Designing a Minibinder Against an Anaerobacillus Chaperonin

How can a small helical protein cover a surface where oily side chains, charged groups and exposed backbone lie close together? Burying nonpolar atoms is favorable, but a polar group stripped of water needs a new partner. That is the problem posed by this site on a chaperonin from Anaerobacillus, whose sequence here may represent a single domain.

The target: MYQIGDKIITDVEGQQKEAEIVEIEKVFRETDKKGDFVDHGLAILEGGIPSIPLPYEFHDDVLIVHYPESKIEENKDDNKVIYRCKDNAYTLQIDDHRIVVGEDQLNKR

The 79-residue starting binder: PTLEKLLEIVIDFAEENGFGEEDKEFVRAYVDHNKEAKDLEVLKSKILFSLALRARDIYGDEDMAESILTQILNSPKLQ

The predicted pose of the binder on its target:
Amino acid sequence: MYQIGDKIITDVEGQQKEAEIVEIEKVFRETDKKGDFVDHGLAILEGGIPSIPLPYEFHDDVLIVHYPESKIEENKDDNKVIYRCKDNAYTLQIDDHRIVVGEDQLNKR
Amino acid sequence: PTLEKLLEIVIDFAEENGFGEEDKEFVRAYVDHNKEAKDLEVLKSKILFSLALRARDIYGDEDMAESILTQILNSPKLQ
Repeated sequence: MYQIGDKIITDVEGQQKEAEIVEIEKVFRETDKKGDFVDHGLAILEGGIPSIPLPYEFHDDVLIVHYPESKIEENKDDNKVIYRCKDNAYTLQIDDHRIVVGEDQLNKR
Repeated sequence: PTLEKLLEIVIDFAEENGFGEEDKEFVRAYVDHNKEAKDLEVLKSKILFSLALRARDIYGDEDMAESILTQILNSPKLQ
């Protein structure tokens, strides 16, 4: 788990460059009704939550998005998808630029 | 380097890469909610990163996702 201020080496265009983590943002990933993360499920950056074009509720690391298309009548009125925080995205300062990368991209280093 | 130019760039990017109207609506809302962003390179990077997540996680397109992530690393400037 990286922290703001951590310095790492990353590969940019075949050159290793020093980067500093200057911002950390949670990534919210789709879960099923048992609470397990869905393989190939949707993912949303925390800062992108206000941009969801659907009704949503966000409270304490739980995001609930309400989809207008019914999943099927057996789900009562429950056409919702629950997202939970699994990992982070990081804003890196490299030279005079800032970029956003995922935790998986940093761990492959 | 304006928000309108940024929106044009990311919408064109989404269209060129076969993203749908739902994806473009998400991008438009993202820009609209970040009108006062101080660093448009970071905003662009977050939008492209979000599109890479959608490509991989919704559409299963690992090649497109890696292409987007590589573009973020190698060419962050807007103009």

All structures and outcomes below are computed, and none has been tested in the laboratory. Mutations are always in the binder, and each mutant is compared with the baseline, the best design up to that point.

1. Phe49, in binder helix 3, rests on target Leu45, Ala89, Val100, Val101 and Gly102, while Asp57 touches target Gly41. What does Phe49His/Asp57Asn do? It is predicted to weaken binding, and the mutant has no reliable placement on the target. Histidine's polar ring probably suits this nonpolar patch poorly, though the lost charge at 57 may also matter.

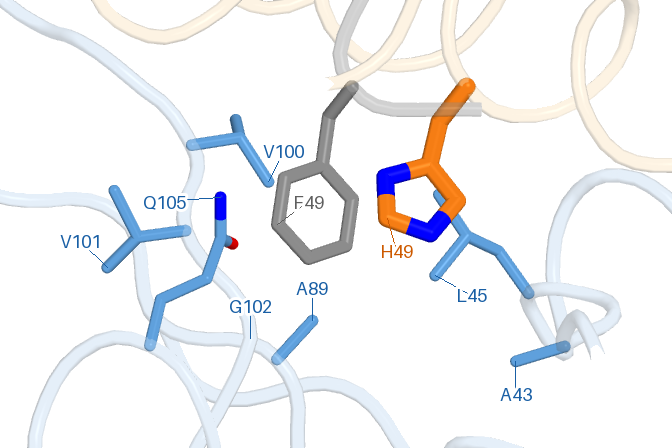
Phe49His near target Leu45, Ala89 and Val100, with the old side chain gray, the new one orange and target residues blue. Only one of the repeated predictions is pictured each time, with dashes for its possible hydrogen bonds; the text counts only contacts that most of the models share.

2. Lys46, in helix 3, forms salt bridges with target Glu23 and Glu25 and leans on target Val100; Pro76, in a loop, has no lasting contact. How does Lys46Met/Pro76Phe fare? The pair is predicted to be very harmful, leaving the binding mode uncertain. Methionine keeps a long chain but cannot pair with the glutamates, a likely cost, and removing proline may also loosen the loop.

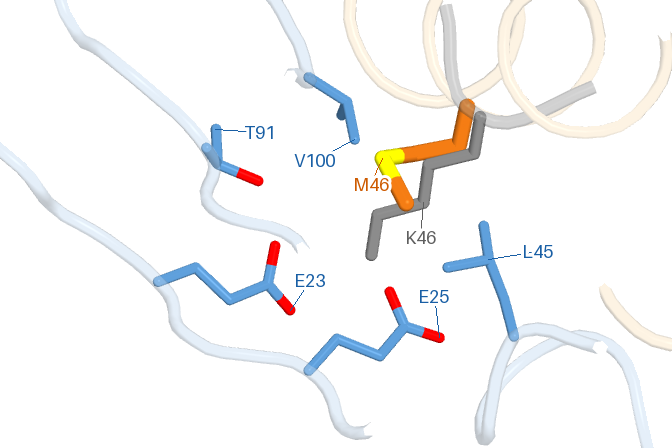
Lys46Met, overlaid on the baseline, near target Glu23, Glu25 and Val100.

3. His33, in helix 2, lies against target Pro50 and hydrogen-bonds to its backbone, and Ile58, in helix 3, meets target Leu42. What follows from His33Ala/Ile58Leu? This mutant is expected to enhance affinity and becomes the baseline. Ala33 touches target Pro50 and Ser51, and Leu58 stays on Leu42, although binder Phe26 and Tyr30 lose their contacts with Ser51. Both new residues favor helices and may steady the binder, but their contributions cannot be separated.

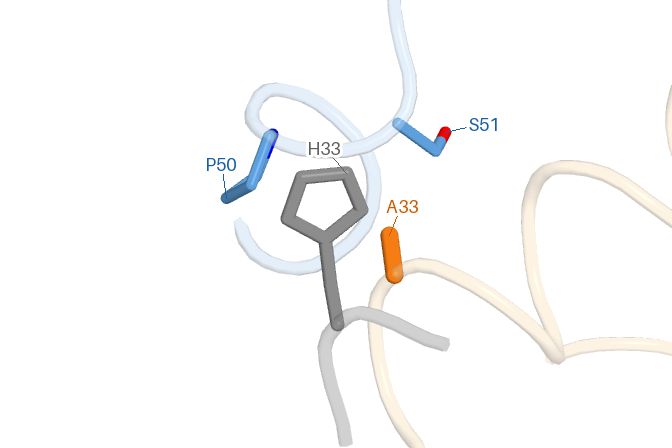
His33Ala beside target Pro50 and Ser51.

4. Binder Asp57 now has a salt bridge with target Arg29 and a backbone hydrogen bond with target Gly41, while Ser75, in a loop, grazes target His97. What is the effect of Asp57Gln/Ser75Gln? It is predicted to diminish binding. Gln57 lies against target His40 and Gly41 with neither bond, and Gln75 only brushes target Ile99. A short, acidic side chain may fit best at 57.

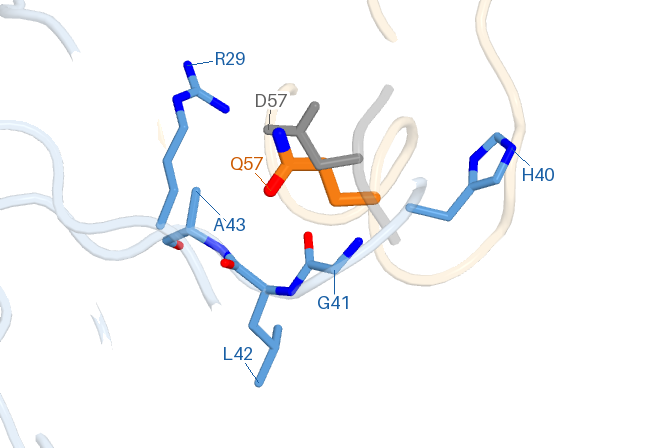
Asp57Gln near target Arg29, His40 and Gly41.

5. Binder Phe49 still covers the patch around target Leu45 and Val100, and Leu73, in helix 4, contacts target Ile99. How does Phe49Leu/Leu73Ile compare? Both mutations are carried forward, since together they are predicted to strengthen binding. Leu49 keeps target Leu45, Val100 and Val101, Ile73 reaches target Val12 as well as Ile99, and binder Pro76 settles against target His97. The gain may come from a snugger fit at 49, wider nonpolar contact at 73, or both.

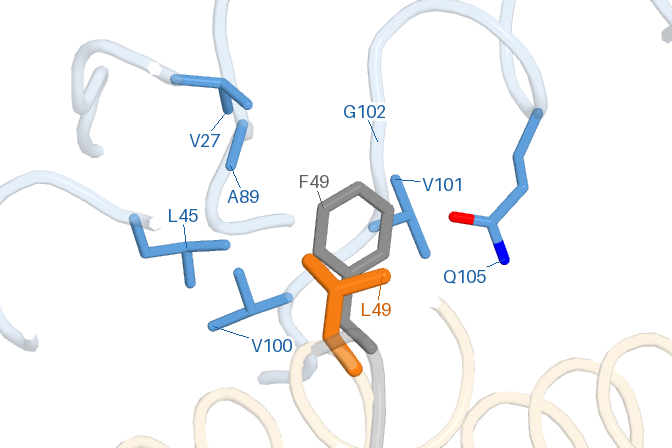
Phe49Leu among target Leu45, Val100 and Val101.

6. Binder Lys46 pairs with target Glu23 and Glu25 and lies along target Leu45 and Val100; Glu62, in helix 4, skims target His40. What happens with Lys46Ile/Glu62Leu? Affinity is expected to fall sharply, and no dependable complex emerges. Isoleucine could supply nonpolar contact but no charge, which again points to the salt bridges, though Leu62 may share the blame.

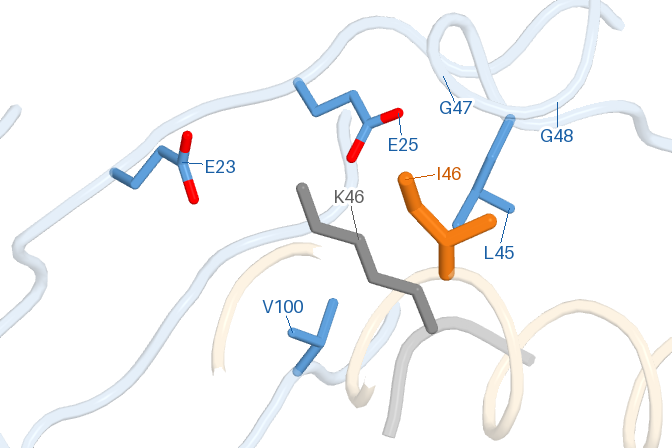
Lys46Ile, overlaid on the baseline, near target Glu23, Glu25 and Leu45.

7. In helix 3, Leu49 sits on target Leu45, Val100 and Val101, and Ser50 just reaches Leu45. What about Leu49Ile/Ser50Gly? It is predicted to weaken binding greatly, with the binder's position left unresolved. Isoleucine branches next to the backbone and may fit differently from leucine, while flexible glycine tends to destabilize helices. Either could disturb this central stretch.

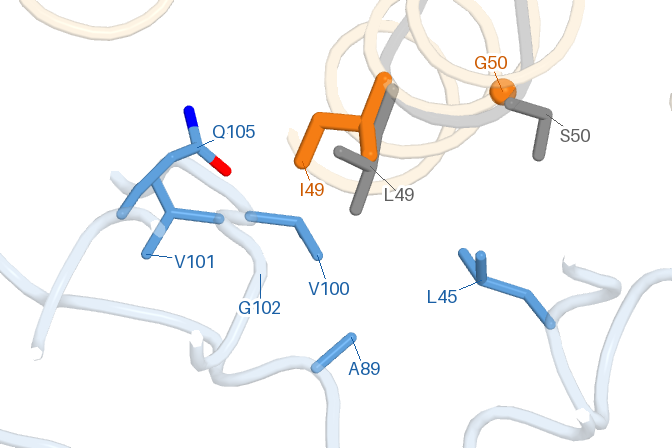
Leu49Ile/Ser50Gly, overlaid on the baseline, near target Leu45, Val100 and Val101.

8. Ser45, in helix 3, lies against target Ile99 and Val100 and hydrogen-bonds to the Val100 backbone; Leu69, in helix 4, touches target Gln105. What does Ser45Ala/Leu69Ala bring? The change is predicted to be very harmful, and the docking becomes uncertain. Alanine lacks the hydroxyl that can satisfy an exposed strand backbone, a plausible cause, although shortening residue 69 could contribute.

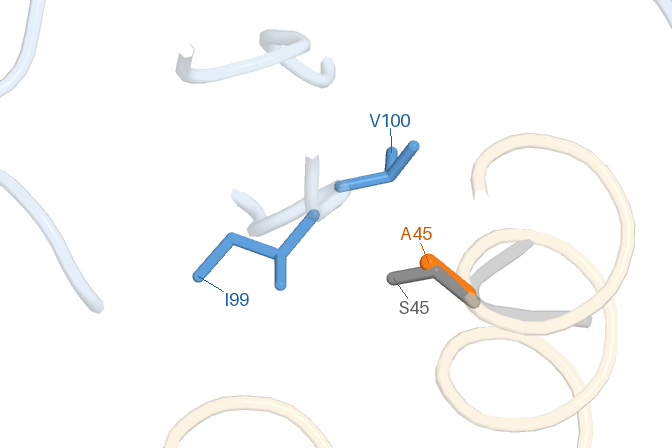
Ser45Ala, overlaid on the baseline, beside target Ile99 and Val100.

9. Glu41, in helix 3, is in faint contact with target His97 and Arg98, and binder Leu69 meets target Gln105. How does Glu41Lys/Leu69Phe perform? It is predicted to diminish binding substantially. Lys41 holds no lasting contact, while Phe69 remains on Gln105. A positive charge near Arg98 or a bulky ring at a polar spot may be unfavorable, but these modest contact changes hardly explain so large a loss.

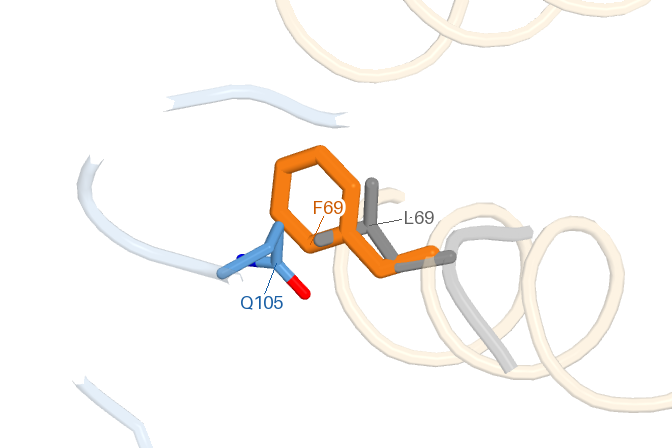
Leu69Phe beside target Gln105.

10. In helix 3, Val42 rests on target Arg98, and Asp57 now only skirts target Arg29 and the stretch from His40 to Ala43. What comes of Val42Asp/Asp57Glu? It is expected to reduce affinity severely, and no trustworthy arrangement is found. Although aspartate might seem a natural partner for arginine, position 42 may need valine's nonpolar surface. Glutamate keeps the charge at 57 but could be too long.

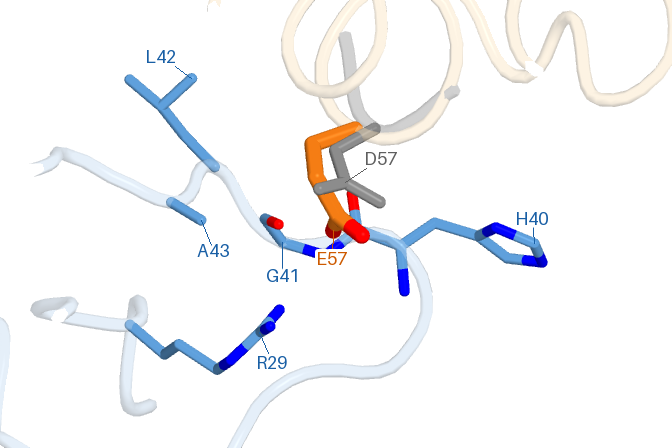
Asp57Glu, overlaid on the baseline, near target Arg29, His40 and Gly41.

11. With binder Glu41 at the fringe of target His97 and Arg98, and Leu69 on target Gln105, what does Glu41Ile/Leu69Arg do? This combination is predicted to be harmful. Ile41 scarcely reaches Arg98, Arg69 stays against Gln105, and binder Asp57 gains a backbone hydrogen bond with target His40. The contacts offer no clear explanation, though losing the acid near Arg98 may play a part.

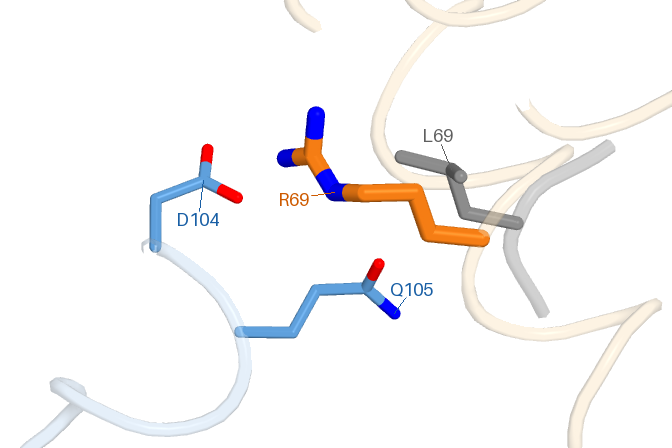
Leu69Arg near target Asp104 and Gln105.

12. Binder Lys46 bridges target Glu23 and Glu25, and Leu58 lies on target Leu42. How does Lys46Phe/Leu58Ile turn out? A large drop in affinity is predicted, with no well-defined complex. Isoleucine at 58 was compatible with the starting interface, so suspicion falls mainly on Phe46, which places a bulky, uncharged ring beside two carboxylates.

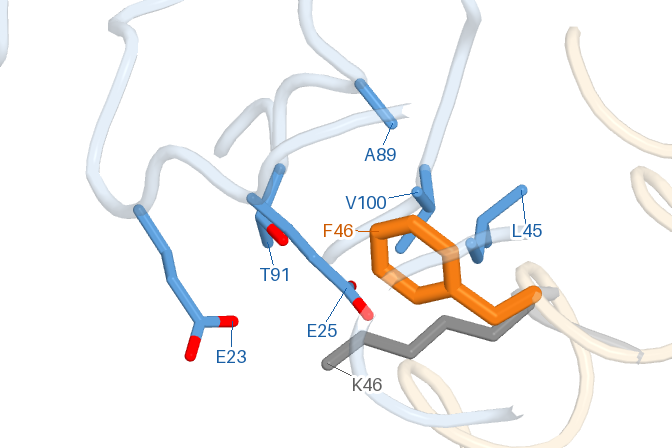
Lys46Phe, overlaid on the baseline, near target Glu23, Glu25 and Val100.

13. Glu15, in helix 1, makes no regular contact with the target, while binder Leu69 touches target Gln105. What is the result of Glu15Lys/Leu69Asn? The pair is predicted to boost binding, making this the new baseline. Lys15 stays clear of the interface and Asn69 keeps the Gln105 contact. Binder Lys77 gains target Asp96, while binder Ala29 and Pro76 lose target Ser51 and His97, respectively. A compact amide may suit the polar surroundings of 69, or Lys15 may help by making the binder less negative toward an acidic target.

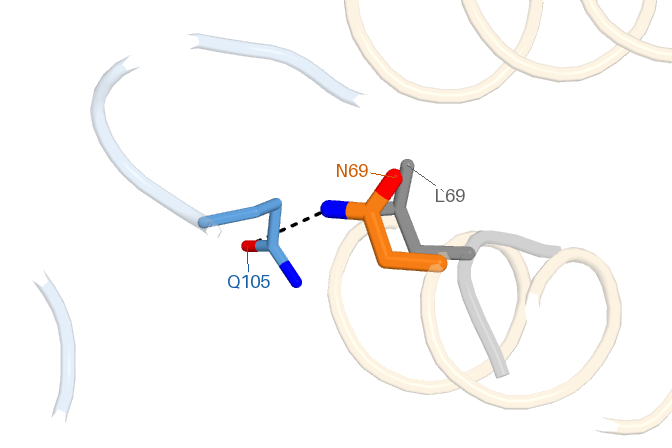
Leu69Asn beside target Gln105.

14. Binder Lys46 now pairs with target Glu25 and lies along target Leu45 and Val100; Glu66, in helix 4, grazes target Lys108. What does Lys46Glu/Glu66Met do? It is predicted to weaken binding drastically, and the binder finds no convincing position. Reversing the charge at 46 probably turns attraction into repulsion, while Met66 gives up any weak pull toward Lys108.

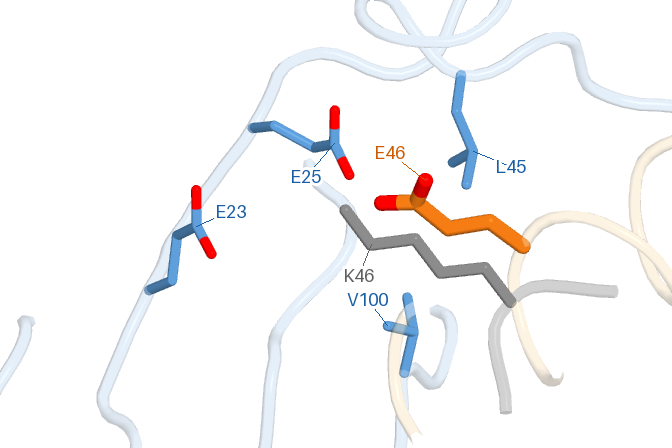
Lys46Glu near target Glu23, Glu25 and Val100.

15. Binder Val42 contacts target Arg98, and Asn69 contacts target Gln105. How does Val42Thr/Asn69Lys compare? It is expected to reduce affinity. Thr42 shifts to target Thr91, and Lys69 keeps Gln105 while forming a salt bridge with target Asp104, but binder Arg56 loses its own bridge to that residue. Among other shifts, binder Asp39 pairs with Arg98. Lys69 may merely displace an existing partner, and threonine makes position 42 more polar, so new salt bridges need not mean a net gain.

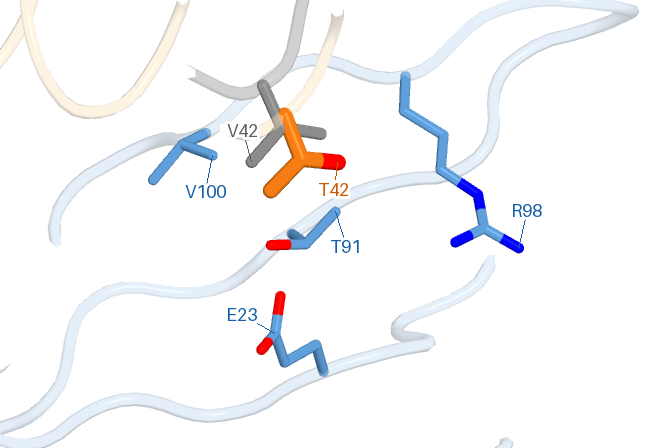
Val42Thr near target Thr91 and Arg98.

16. Binder Leu49 covers target Leu45, Val100, Val101 and Gly102, and Asn74, in helix 4, touches target Glu13 and hydrogen-bonds to its backbone. What follows from Leu49Met/Asn74Tyr? The mutant is predicted to be very harmful, and its binding geometry is uncertain. Flexible methionine may fill the patch less firmly than leucine, and tyrosine is unlikely to reproduce the short amide's hydrogen bond.

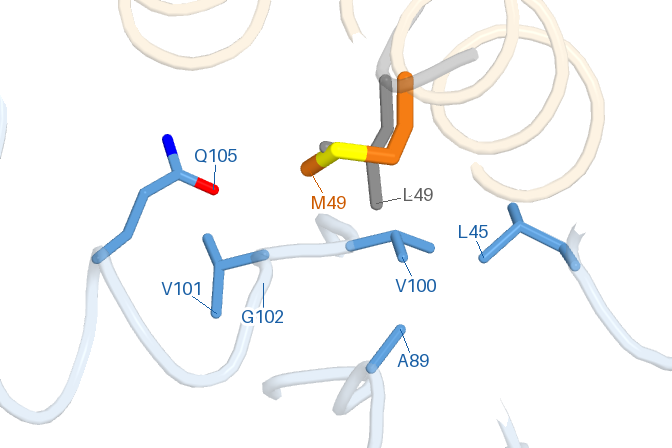
Leu49Met, overlaid on the baseline, among target Leu45, Val100 and Val101.

17. Binder Ser45 hydrogen-bonds to the backbone of target Val100, and Ile72, in helix 4, leans on target Ile99. What is the effect of Ser45Phe/Ile72Thr? It is predicted to diminish binding greatly. Phe45 touches Ile99 and Val100 without the hydrogen bond, and Thr72 has no stable contact. Binder Val42 gains target Thr91, while Lys77 loses target Asp96. The ring apparently cannot make up for both the missing hydroxyl and the lost packing at 72.

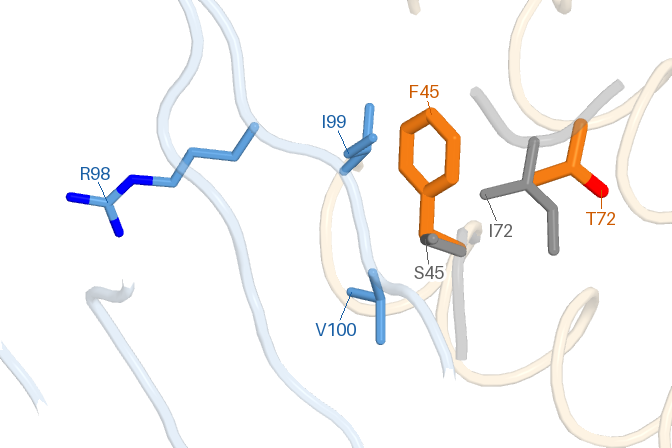
Ser45Phe/Ile72Thr near target Arg98, Ile99 and Val100.

The best design overall is mutant 13, which carries Glu15Lys/His33Ala/Phe49Leu/Ile58Leu/Leu69Asn/Leu73Ile. It is predicted to bind far better than the starting design, with a confidently modelled interface.

Its sequence: PTLEKLLEIVIDFAKENGFGEEDKEFVRAYVDANKEAKDLEVLKSKILLSLALRARDLYGDEDMAESINTQIINSPKLQ

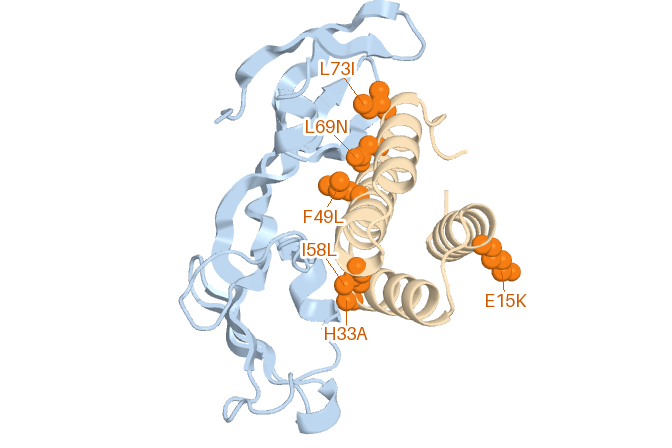
The final complex, with the target pale blue, the binder pale orange and side chains that differ from the start as orange spheres.

What does this target want from a binder? Because mutations came in pairs, each preference is an inference. The predictions favor an interface centered on binder helix 3: a small hydroxyl at 45 for the target Val100 backbone, lysine at 46 for target Glu25, and leucine at 49 on target Leu45, Val100 and Val101. Along the same helix, they favor nonpolar Val42 against target Arg98, Leu58 on target Leu42 and a short acid at 57, with Arg56 pairing with target Asp104.

On the flanks, the favored design sets Ala33 against target Pro50 and Ser51, and Ile72 and Ile73 over target Ile99. Compact amides serve at 69, beside target Gln105, and at 74, bonded to the target Glu13 backbone, while Lys77 pairs with target Asp96. The predictions argue against removing the positive charge at 46 or the hydroxyl at 45, making 42 or 72 polar, putting glycine in helix 3, or placing bulky or long basic residues at 69. They also caution against treating nonpolar side chains as interchangeable at 49.